# An antibody Fv against a clostridial 4Fe-4S ferredoxin-type protein

This site posed a mixed chemical problem: proline and aromatic surfaces lay beside lysines and an acidic tail, so a binder had to cover nonpolar groups while accommodating charges of both signs. The target was a 4Fe-4S ferredoxin-type domain-containing protein from an unclassified Clostridium, possibly just one domain of it. All structures and effects on binding here were computed, and none was measured.

Target: MSKSKQKSYGDAKVICPYYDSQETVQINCAPAVYDSSGLRVVFRSKVKKDEHMRSFCTSYCWKGCPLAQLHDDA

Starting Fv: VH: QVQLQQSGDDLVKPGASVKLSCKASGYKNSAHTIDWIKQRPGQGLEWIGRIFFFNGEEYYNEIFKGKATLTVDISSSTAYIQLSSLSSEDSAVYFCARVRLIRDYMDYWGQGTSVTVSS VL: DIQMTQSPASLSASVGETVTITCRTSGDVGDDVAWYQQKQGKSPQLLVYNADELFDGVPSRFSGSGSVTQYTLKISSLQPEDFGNYYCQHATNETVTFGGGTKVEIK

Here is the predicted structure of the unmutated complex.
């Protein structure tokens, strides 16, 4: 059976369903605009990127993330 | 407007496999999920699983692991469910539905595909 | 996984009556509860989400309430088009659970 790999960040499980991957100062998320390939946020520092990962991407509070809110297609 | 168009009804033999389709149109962005729901005649709704279009990630109700396989074709905006080793208990209507994950509800449903397993 | 127990399994009522359907959950679901109506031979349609929010276009005679582990769908002044099946639902990113359903029949 095909199943996507579980995503993690250090020892924490990624919870946000729109998370795709990360880099040193950036987080890549699912595309929010039709016919686009991705959504990304570039942080001014690794510390701020890591804070965002802990606050939203690896949190059950992920629905409060501004990036996650962009995917809500009414 | 969002529409989910499902493939036509199937009559199949025990032990066979069937693959059903759900074509999505009218979406404003690419980051969608499609859920599959089973309903046996005169019975309630049973969630089978969920699949994400943008990366193909799948989530299953434990009781359907090994029975159902979910896939997507992003270029055609079509989700698929394959049901294997069919028996009479698999005779049902199968729905696909869109989930608004931020809101945790299903706002658009396909018309359903009836699968009948007979010997 | 959250289990949902819906009651009653069926009820009969006359046009104009008020009916109530209850859904009990095995744990706190944070008001992430939706209610669906399904008429015979048709796909389900959303009525209420987030426990008490009425979906656009749904008549105001439908209302939802409840919290924590007990949730209720109320249909005031039942109309002929309201007969059918009703389901509660809870969902997360990875799972969806439906209640067993309530068949509402004309008396």

Binder residues are marked HC (heavy chain) or LC (light chain), and unmarked residues belong to the target. Numbering runs sequentially along each chain, without an antibody scheme. Each trial was built on, and compared with, the running best.

## The heavy-chain loops

In the starting model, HC Phe52 and HC Phe54 covered the patch formed by Pro17, Tyr18, Ala30 and Pro31. CDR-H3 reached Trp62, Lys63, Ala68 and Asp72.

Basically, HC Ser30Asn + Phe54Tyr + Arg98Val pushed predicted binding downward in trial 1, and no reliable pose emerged. HC Phe54 had rested on Tyr18, Ala30 and Pro31, while the other two residues had only grazed the target. A hydroxyl may have suited that patch poorly, but the replacements could not be judged separately.

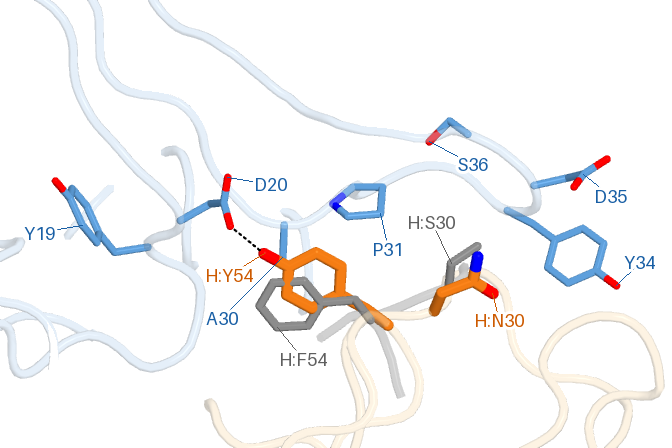
HC Phe54Tyr and HC Ser30Asn near target Ala30, Pro31 and Ser36, with old side chains gray, new ones orange and target residues blue. Throughout, dashed lines are the polar contacts of just the one model drawn; a bond that most other predictions lack is treated as absent in the text.

In trial 2, the HC Asn29Ser + Ser30Ala + Ile102Val mutant looked like a step backward in the prediction, again without a dependable pose. HC Ile102 had lain against Trp62, Lys63, Ala68 and Asp72, and the shorter valine may have underfilled that space. HC Asn29 and HC Ser30 had been marginal contacts.

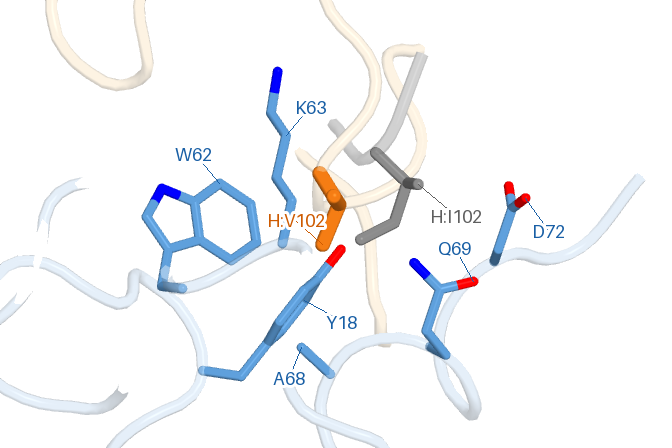
HC Ile102Val, overlaid on the earlier pose, beside target Trp62, Lys63 and Ala68.

## CDR-H3 and the target's C-terminal region

HC Arg100Asn + Ile102Leu, trial 3, left the binder holding the target more tightly in the model and became the running best. HC Asn100 replaced a salt bridge to Asp72 with a hydrogen bond. HC Leu102 kept the isoleucine's partners, added Tyr18 and His71, and formed a backbone hydrogen bond to Lys63. Leucine branches farther from the backbone, which may have fitted better. HC Arg103 also reached Ala74, although HC Ala31 left Tyr18 and LC Glu94 lost its salt bridge to Lys13.

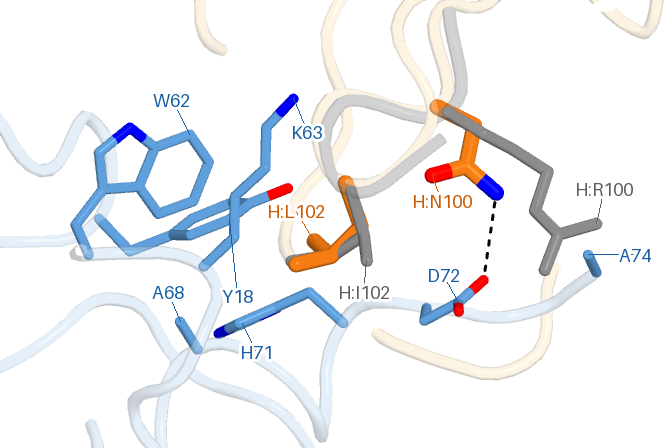
HC Ile102Leu and HC Arg100Asn with target Tyr18, Trp62, Lys63, His71 and Asp72.

Introducing HC Asn100Val + Asp104Asn in trial 4 decreased the computed affinity. Valine could not keep the hydrogen bond to Asp72, and the neutral HC Asn104 merely brushed Lys63, where aspartate had made a salt bridge. Either loss could have been responsible.

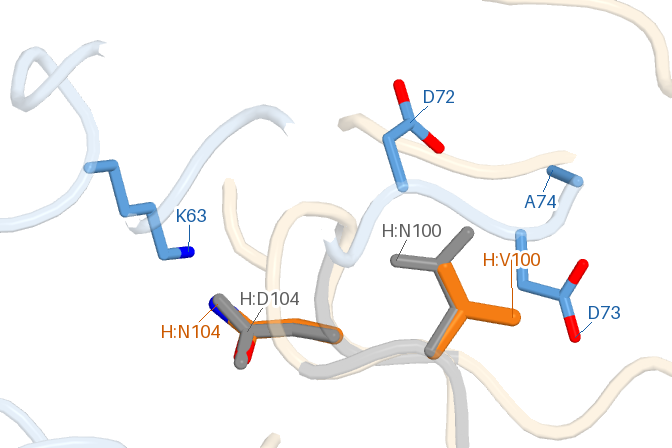
HC Asn100Val and HC Asp104Asn near target Lys63 and Asp72.

The HC Leu101Arg + Asp104Asn variant of trial 5 lost much of its predicted affinity and could not be placed with confidence. Besides removing the charge that paired with Lys63, it put a charged side chain where leucine had covered Pro17 and Tyr18, plausibly a poor exchange on those rings.

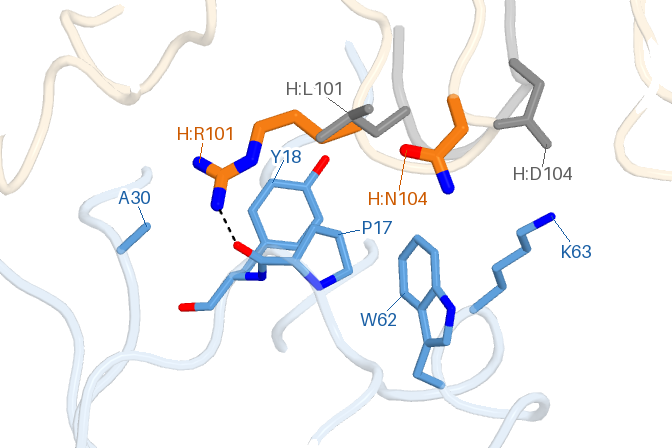
HC Leu101Arg and HC Asp104Asn with target Pro17, Tyr18 and Lys63.

## CDR-H1, CDR-H2 and the neighboring hollow

In trial 6, HC Tyr27Phe + Lys28Arg moved predicted binding essentially nowhere. HC Phe27 only skimmed Tyr34, on which the tyrosine had rested, while HC Arg28 gained contact with Asp73. HC Leu102 lost its backbone hydrogen bond to Lys63. These changes may have offset one another, and the running best stood.

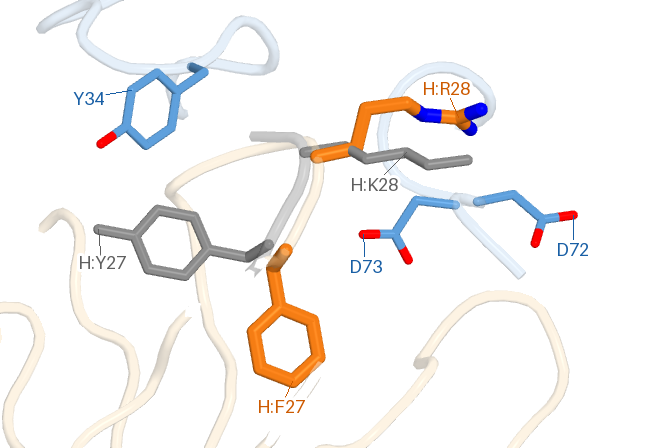
HC Lys28Arg and HC Tyr27Phe near target Tyr34 and Asp73.

The HC Glu58Met + Leu102Tyr mutant of trial 7 looked like a setback in the model. HC position 58 made no steady contact either way. HC Tyr102 stayed in the hollow by Trp62 and Ala68 and made hydrogen bonds involving the backbone at Tyr18 and Lys63. However, it no longer packed against Tyr18 or His71, HC Asn100 lost its bond to Asp72, and HC Tyr27 loosened from Tyr34. The larger ring may have disturbed its neighbors.

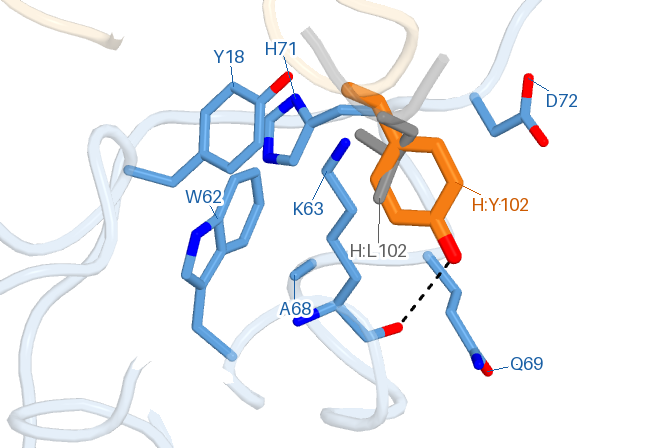
HC Leu102Tyr among target Tyr18, Trp62, Lys63, Ala68 and Gln69.

HC Asn29His + Phe54Leu + Leu102Ile, trial 8, was predicted to leave the binder far more weakly bound, with no trustworthy pose. It altered a contact with Ala32, removed the ring over Tyr18 and Pro31, and undid the leucine of trial 3. The starting design had held a pose with HC Ile102, so that reversal alone seemed an incomplete explanation.

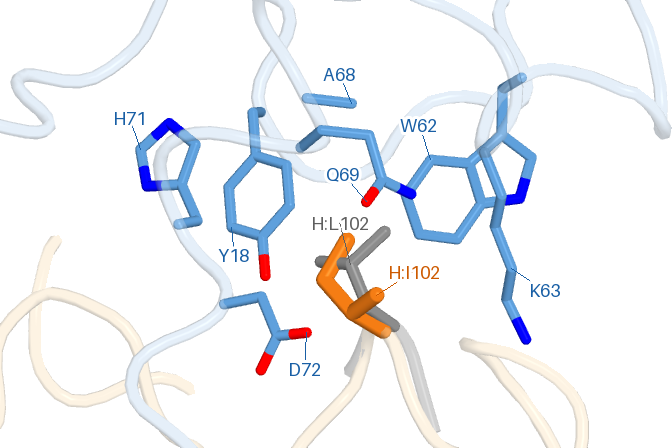
HC Leu102Ile beside target Trp62, Lys63, Ala68 and His71.

Introducing HC Tyr27Ile + Ser30Asp + Phe54Met in trial 9 left the computed affinity about unchanged, and it was not kept. Contact with Tyr34 faded at HC position 27, the serine's hydrogen bond to the Ser36 backbone disappeared, and methionine covered only Ala30. The salt bridge from HC Glu57 to Lys7 also went. HC Lys28 may have compensated by settling against Val33 and Tyr34 and bonding to the Ala32 backbone.

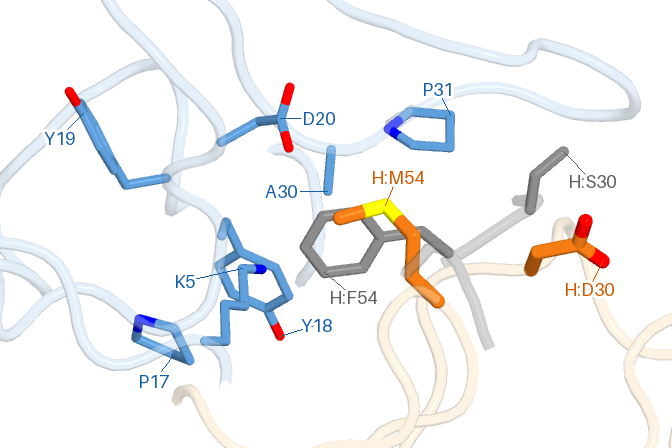
HC Phe54Met and HC Ser30Asp near target Tyr18, Ala30 and Pro31.

The HC Ser30Ala + Phe54Trp variant of trial 10 gained predicted affinity and became the running best. HC Ala30 traded the Ser36 hydrogen bond for packing against Pro31. HC Trp54 kept Tyr18, Ala30 and Pro31 as partners, and its broader ring probably covered them more fully, though neither replacement was tested alone. HC Leu102 lost its backbone bond to Lys63, so that bond appeared dispensable.

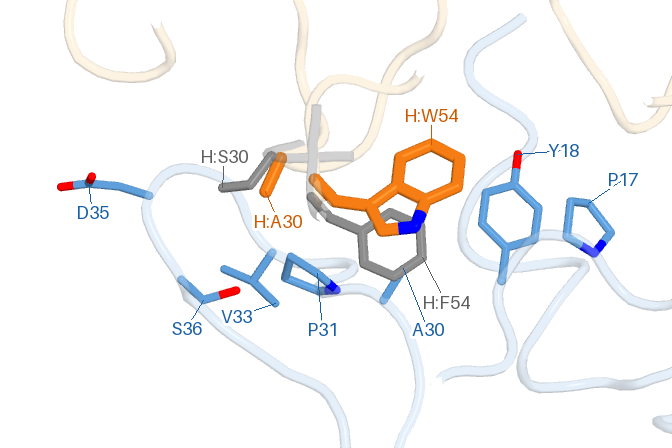
HC Phe54Trp and HC Ser30Ala with target Tyr18, Ala30, Pro31 and Ser36.

## CDR-H3 and the light-chain edge

In trial 11, HC Leu101Val + LC Asp32Gly pushed modelled binding neither up nor down, so the running best stayed. Valine remained on Tyr18 but exchanged Pro17 for Trp62, and the glycine gave up only a glancing contact with Lys63. HC Phe52 reached Tyr18 and HC Trp54 reached Tyr19 and Asp20, while HC Leu102 left Tyr18 and HC Arg98 lost its bond to the Asp73 backbone. The nonpolar contacts seemed able to redistribute.

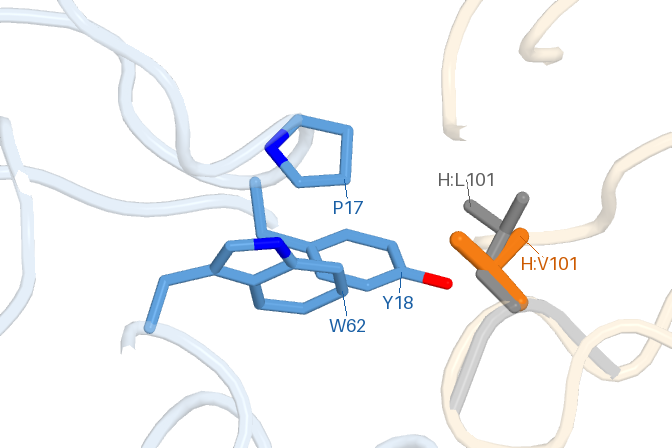
HC Leu101Val with target Pro17, Tyr18 and Trp62.

The HC Asn100Gly + Leu102Phe + Tyr105Gln mutant of trial 12 looked like a large step backward in the prediction and yielded no credible pose. Glycine removed the amide that had bonded to Asp72, and phenylalanine, like tyrosine earlier, may have fitted the hollow poorly. HC Tyr105 had scarcely reached Ala74.

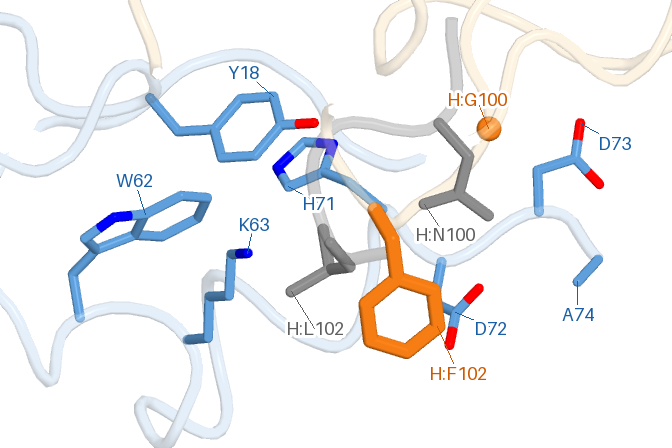
HC Leu102Phe and HC Asn100Gly, overlaid on the earlier pose, near target Trp62, His71 and Asp72.

HC Ala30Trp + Leu101Val + Arg103Gly, trial 13, was expected to leave the binder holding on far less tightly, and its position was unresolved. Since the valine had been tolerated in trial 11, suspicion fell on the other two replacements. Tryptophan added bulk where alanine had met Pro31, and glycine erased the arginine's salt bridge to Asp72 and contact with Ala74.

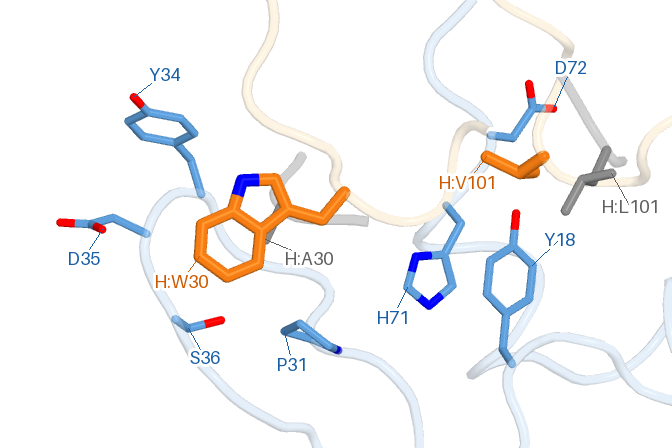
HC Ala30Trp and HC Leu101Val, overlaid on the earlier pose, near target Tyr18, Pro31 and Tyr34.

Introducing HC Tyr27Trp + HC Arg98Lys + LC Asn93Lys in trial 14 increased the predicted affinity, giving a new running best. The replaced residues' own contacts did not explain this. HC Trp27 was still marginal, HC Lys98 kept only the salt bridge to Asp73, and LC Lys93 retained Pro17 while losing Trp62 and the Ile15 backbone. The benefit may have been indirect: HC Asn100 added a hydrogen bond to Asp73, HC Ala31 regained Tyr18, and HC Asn29 switched its bond from the backbone of Leu70 to that of His71.

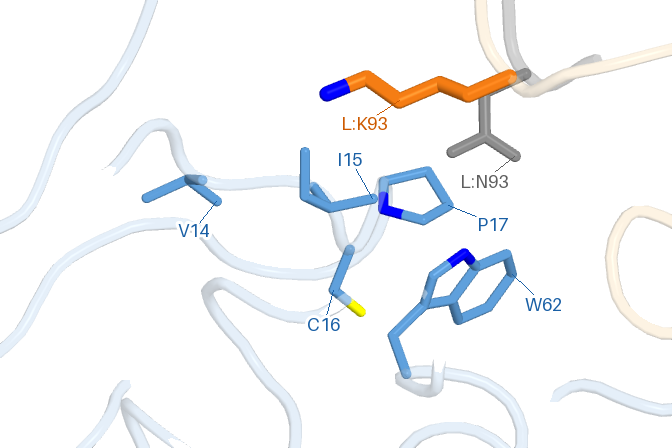
LC Asn93Lys beside target Ile15, Pro17 and Trp62.

## The Pro17–Pro31 patch and the acidic tail

The HC Trp54Phe + Leu101Gln variant of trial 15 lost a great deal of computed affinity. Phenylalanine kept the tryptophan's partners and added Asp20, whereas glutamine held Pro17 but lost Tyr18. A smaller ring and a polar amide probably both covered this patch less well, in unknown shares.

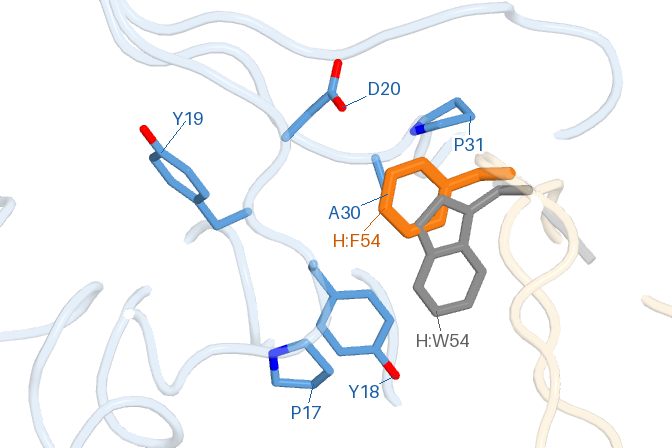
HC Trp54Phe with target Tyr18, Asp20, Ala30 and Pro31.

In trial 16, HC Asn29Thr + Ala30Leu + Tyr105Ala pushed predicted binding sharply downward. HC Thr29 bonded to the backbone of Pro31 instead of His71, and HC Leu30 moved to Tyr34, abandoning Pro31 and a backbone bond with Ala32. HC Ala31 slid from Tyr18 to Pro31, suggesting that CDR-H1 had been displaced. The links from HC Glu57 to Lys7 and HC Asn100 to Asp73 broke, and HC Ala105 made no steady contact.

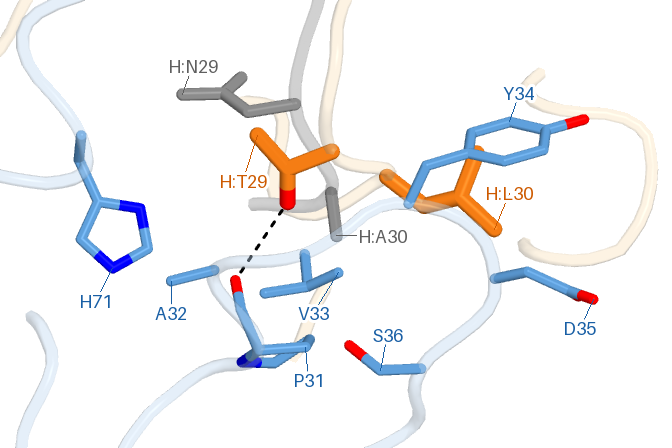
HC Asn29Thr and HC Ala30Leu near target Pro31, Ala32, Tyr34 and His71.

The HC Asn29Asp + Arg103Glu mutant of trial 17 looked far weaker in the model, and its pose shifted. HC Asp29 sat close to the like-charged Asp72, while HC Glu103 gave up the salt bridge to that residue. HC Ala30 left Pro31 and Ala32, and HC Asn100 released Asp72. New contacts from HC Asp29 and HC Lys28 apparently could not make up for adding negative charge beside an acidic tail.

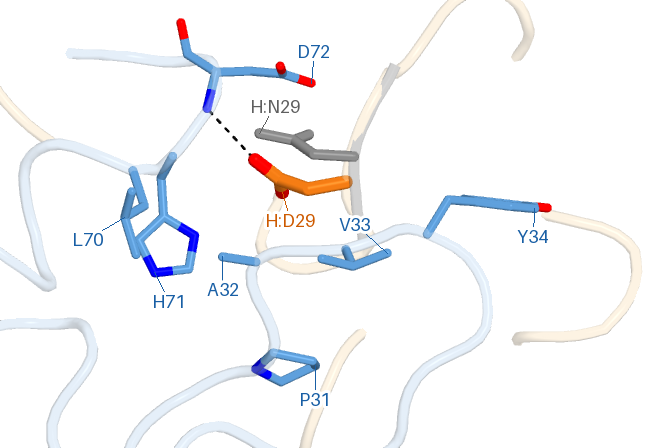
HC Asn29Asp near target Ala32, His71 and Asp72.

HC Phe52Asn + Leu102Ser, trial 18, was predicted to leave the binder much more loosely bound, with no convincing pose. Small polar groups replaced both the ring on Pro17 and the leucine in the Trp62 hollow, presumably leaving both surfaces poorly covered.

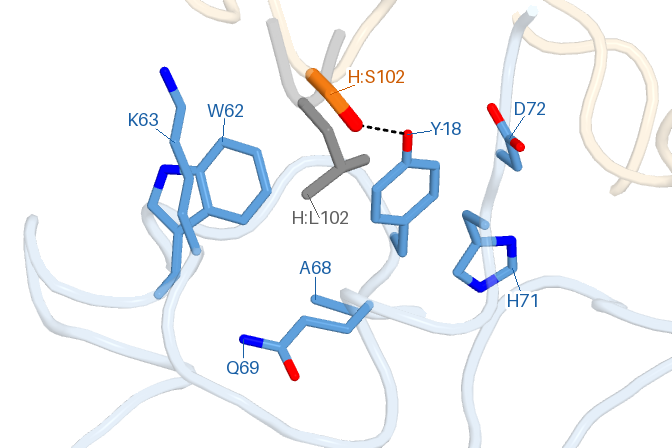
HC Leu102Ser among target Tyr18, Trp62, Ala68 and His71.

## The whole interface

The best design overall came from trial 14. It carried HC Tyr27Trp + Ser30Ala + Phe54Trp + Arg98Lys + Arg100Asn + Ile102Leu and LC Asn93Lys. It was predicted to bind far better than the start, with a confidently modelled interface.

Final Fv: VH: QVQLQQSGDDLVKPGASVKLSCKASGWKNAAHTIDWIKQRPGQGLEWIGRIFFWNGEEYYNEIFKGKATLTVDISSSTAYIQLSSLSSEDSAVYFCAKVNLLRDYMDYWGQGTSVTVSS VL: DIQMTQSPASLSASVGETVTITCRTSGDVGDDVAWYQQKQGKSPQLLVYNADELFDGVPSRFSGSGSVTQYTLKISSLQPEDFGNYYCQHATKETVTFGGGTKVEIK

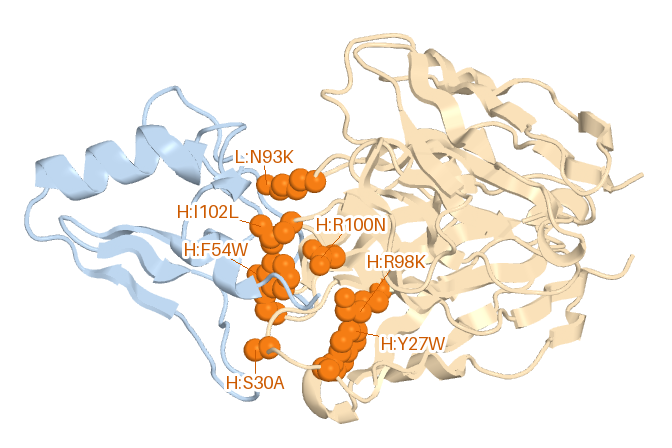
The final complex, with the target pale blue, the binder pale orange and side chains that differ from the start as orange spheres.

Although every trial combined replacements, the predictions favored a recognizable pattern. Nonpolar residues carried the center: leucine at HC 102 in the hollow by Trp62 and Ala68, tryptophan at HC 54 over Tyr18 and Pro31, phenylalanine at HC 52 on Pro17, and leucine or valine at HC 101. CDR-H1 did best with a small alanine at HC 30 and asparagine at HC 29, while HC 27 accepted varied hydrophobic side chains.

Around that center, the models favored complementary polar groups. HC Lys98, HC Asn100 and HC Arg103 served Asp72 and Asp73, while HC Asp104, HC Glu57 and LC Glu94 paired with Lys63, Lys7 and Lys13. The predictions argued against polar residues at HC 52 or 101, aromatic or smaller ones at HC 102, bulk at HC 30, neutralizing HC 104, and adding acidic side chains near the target's acidic tail.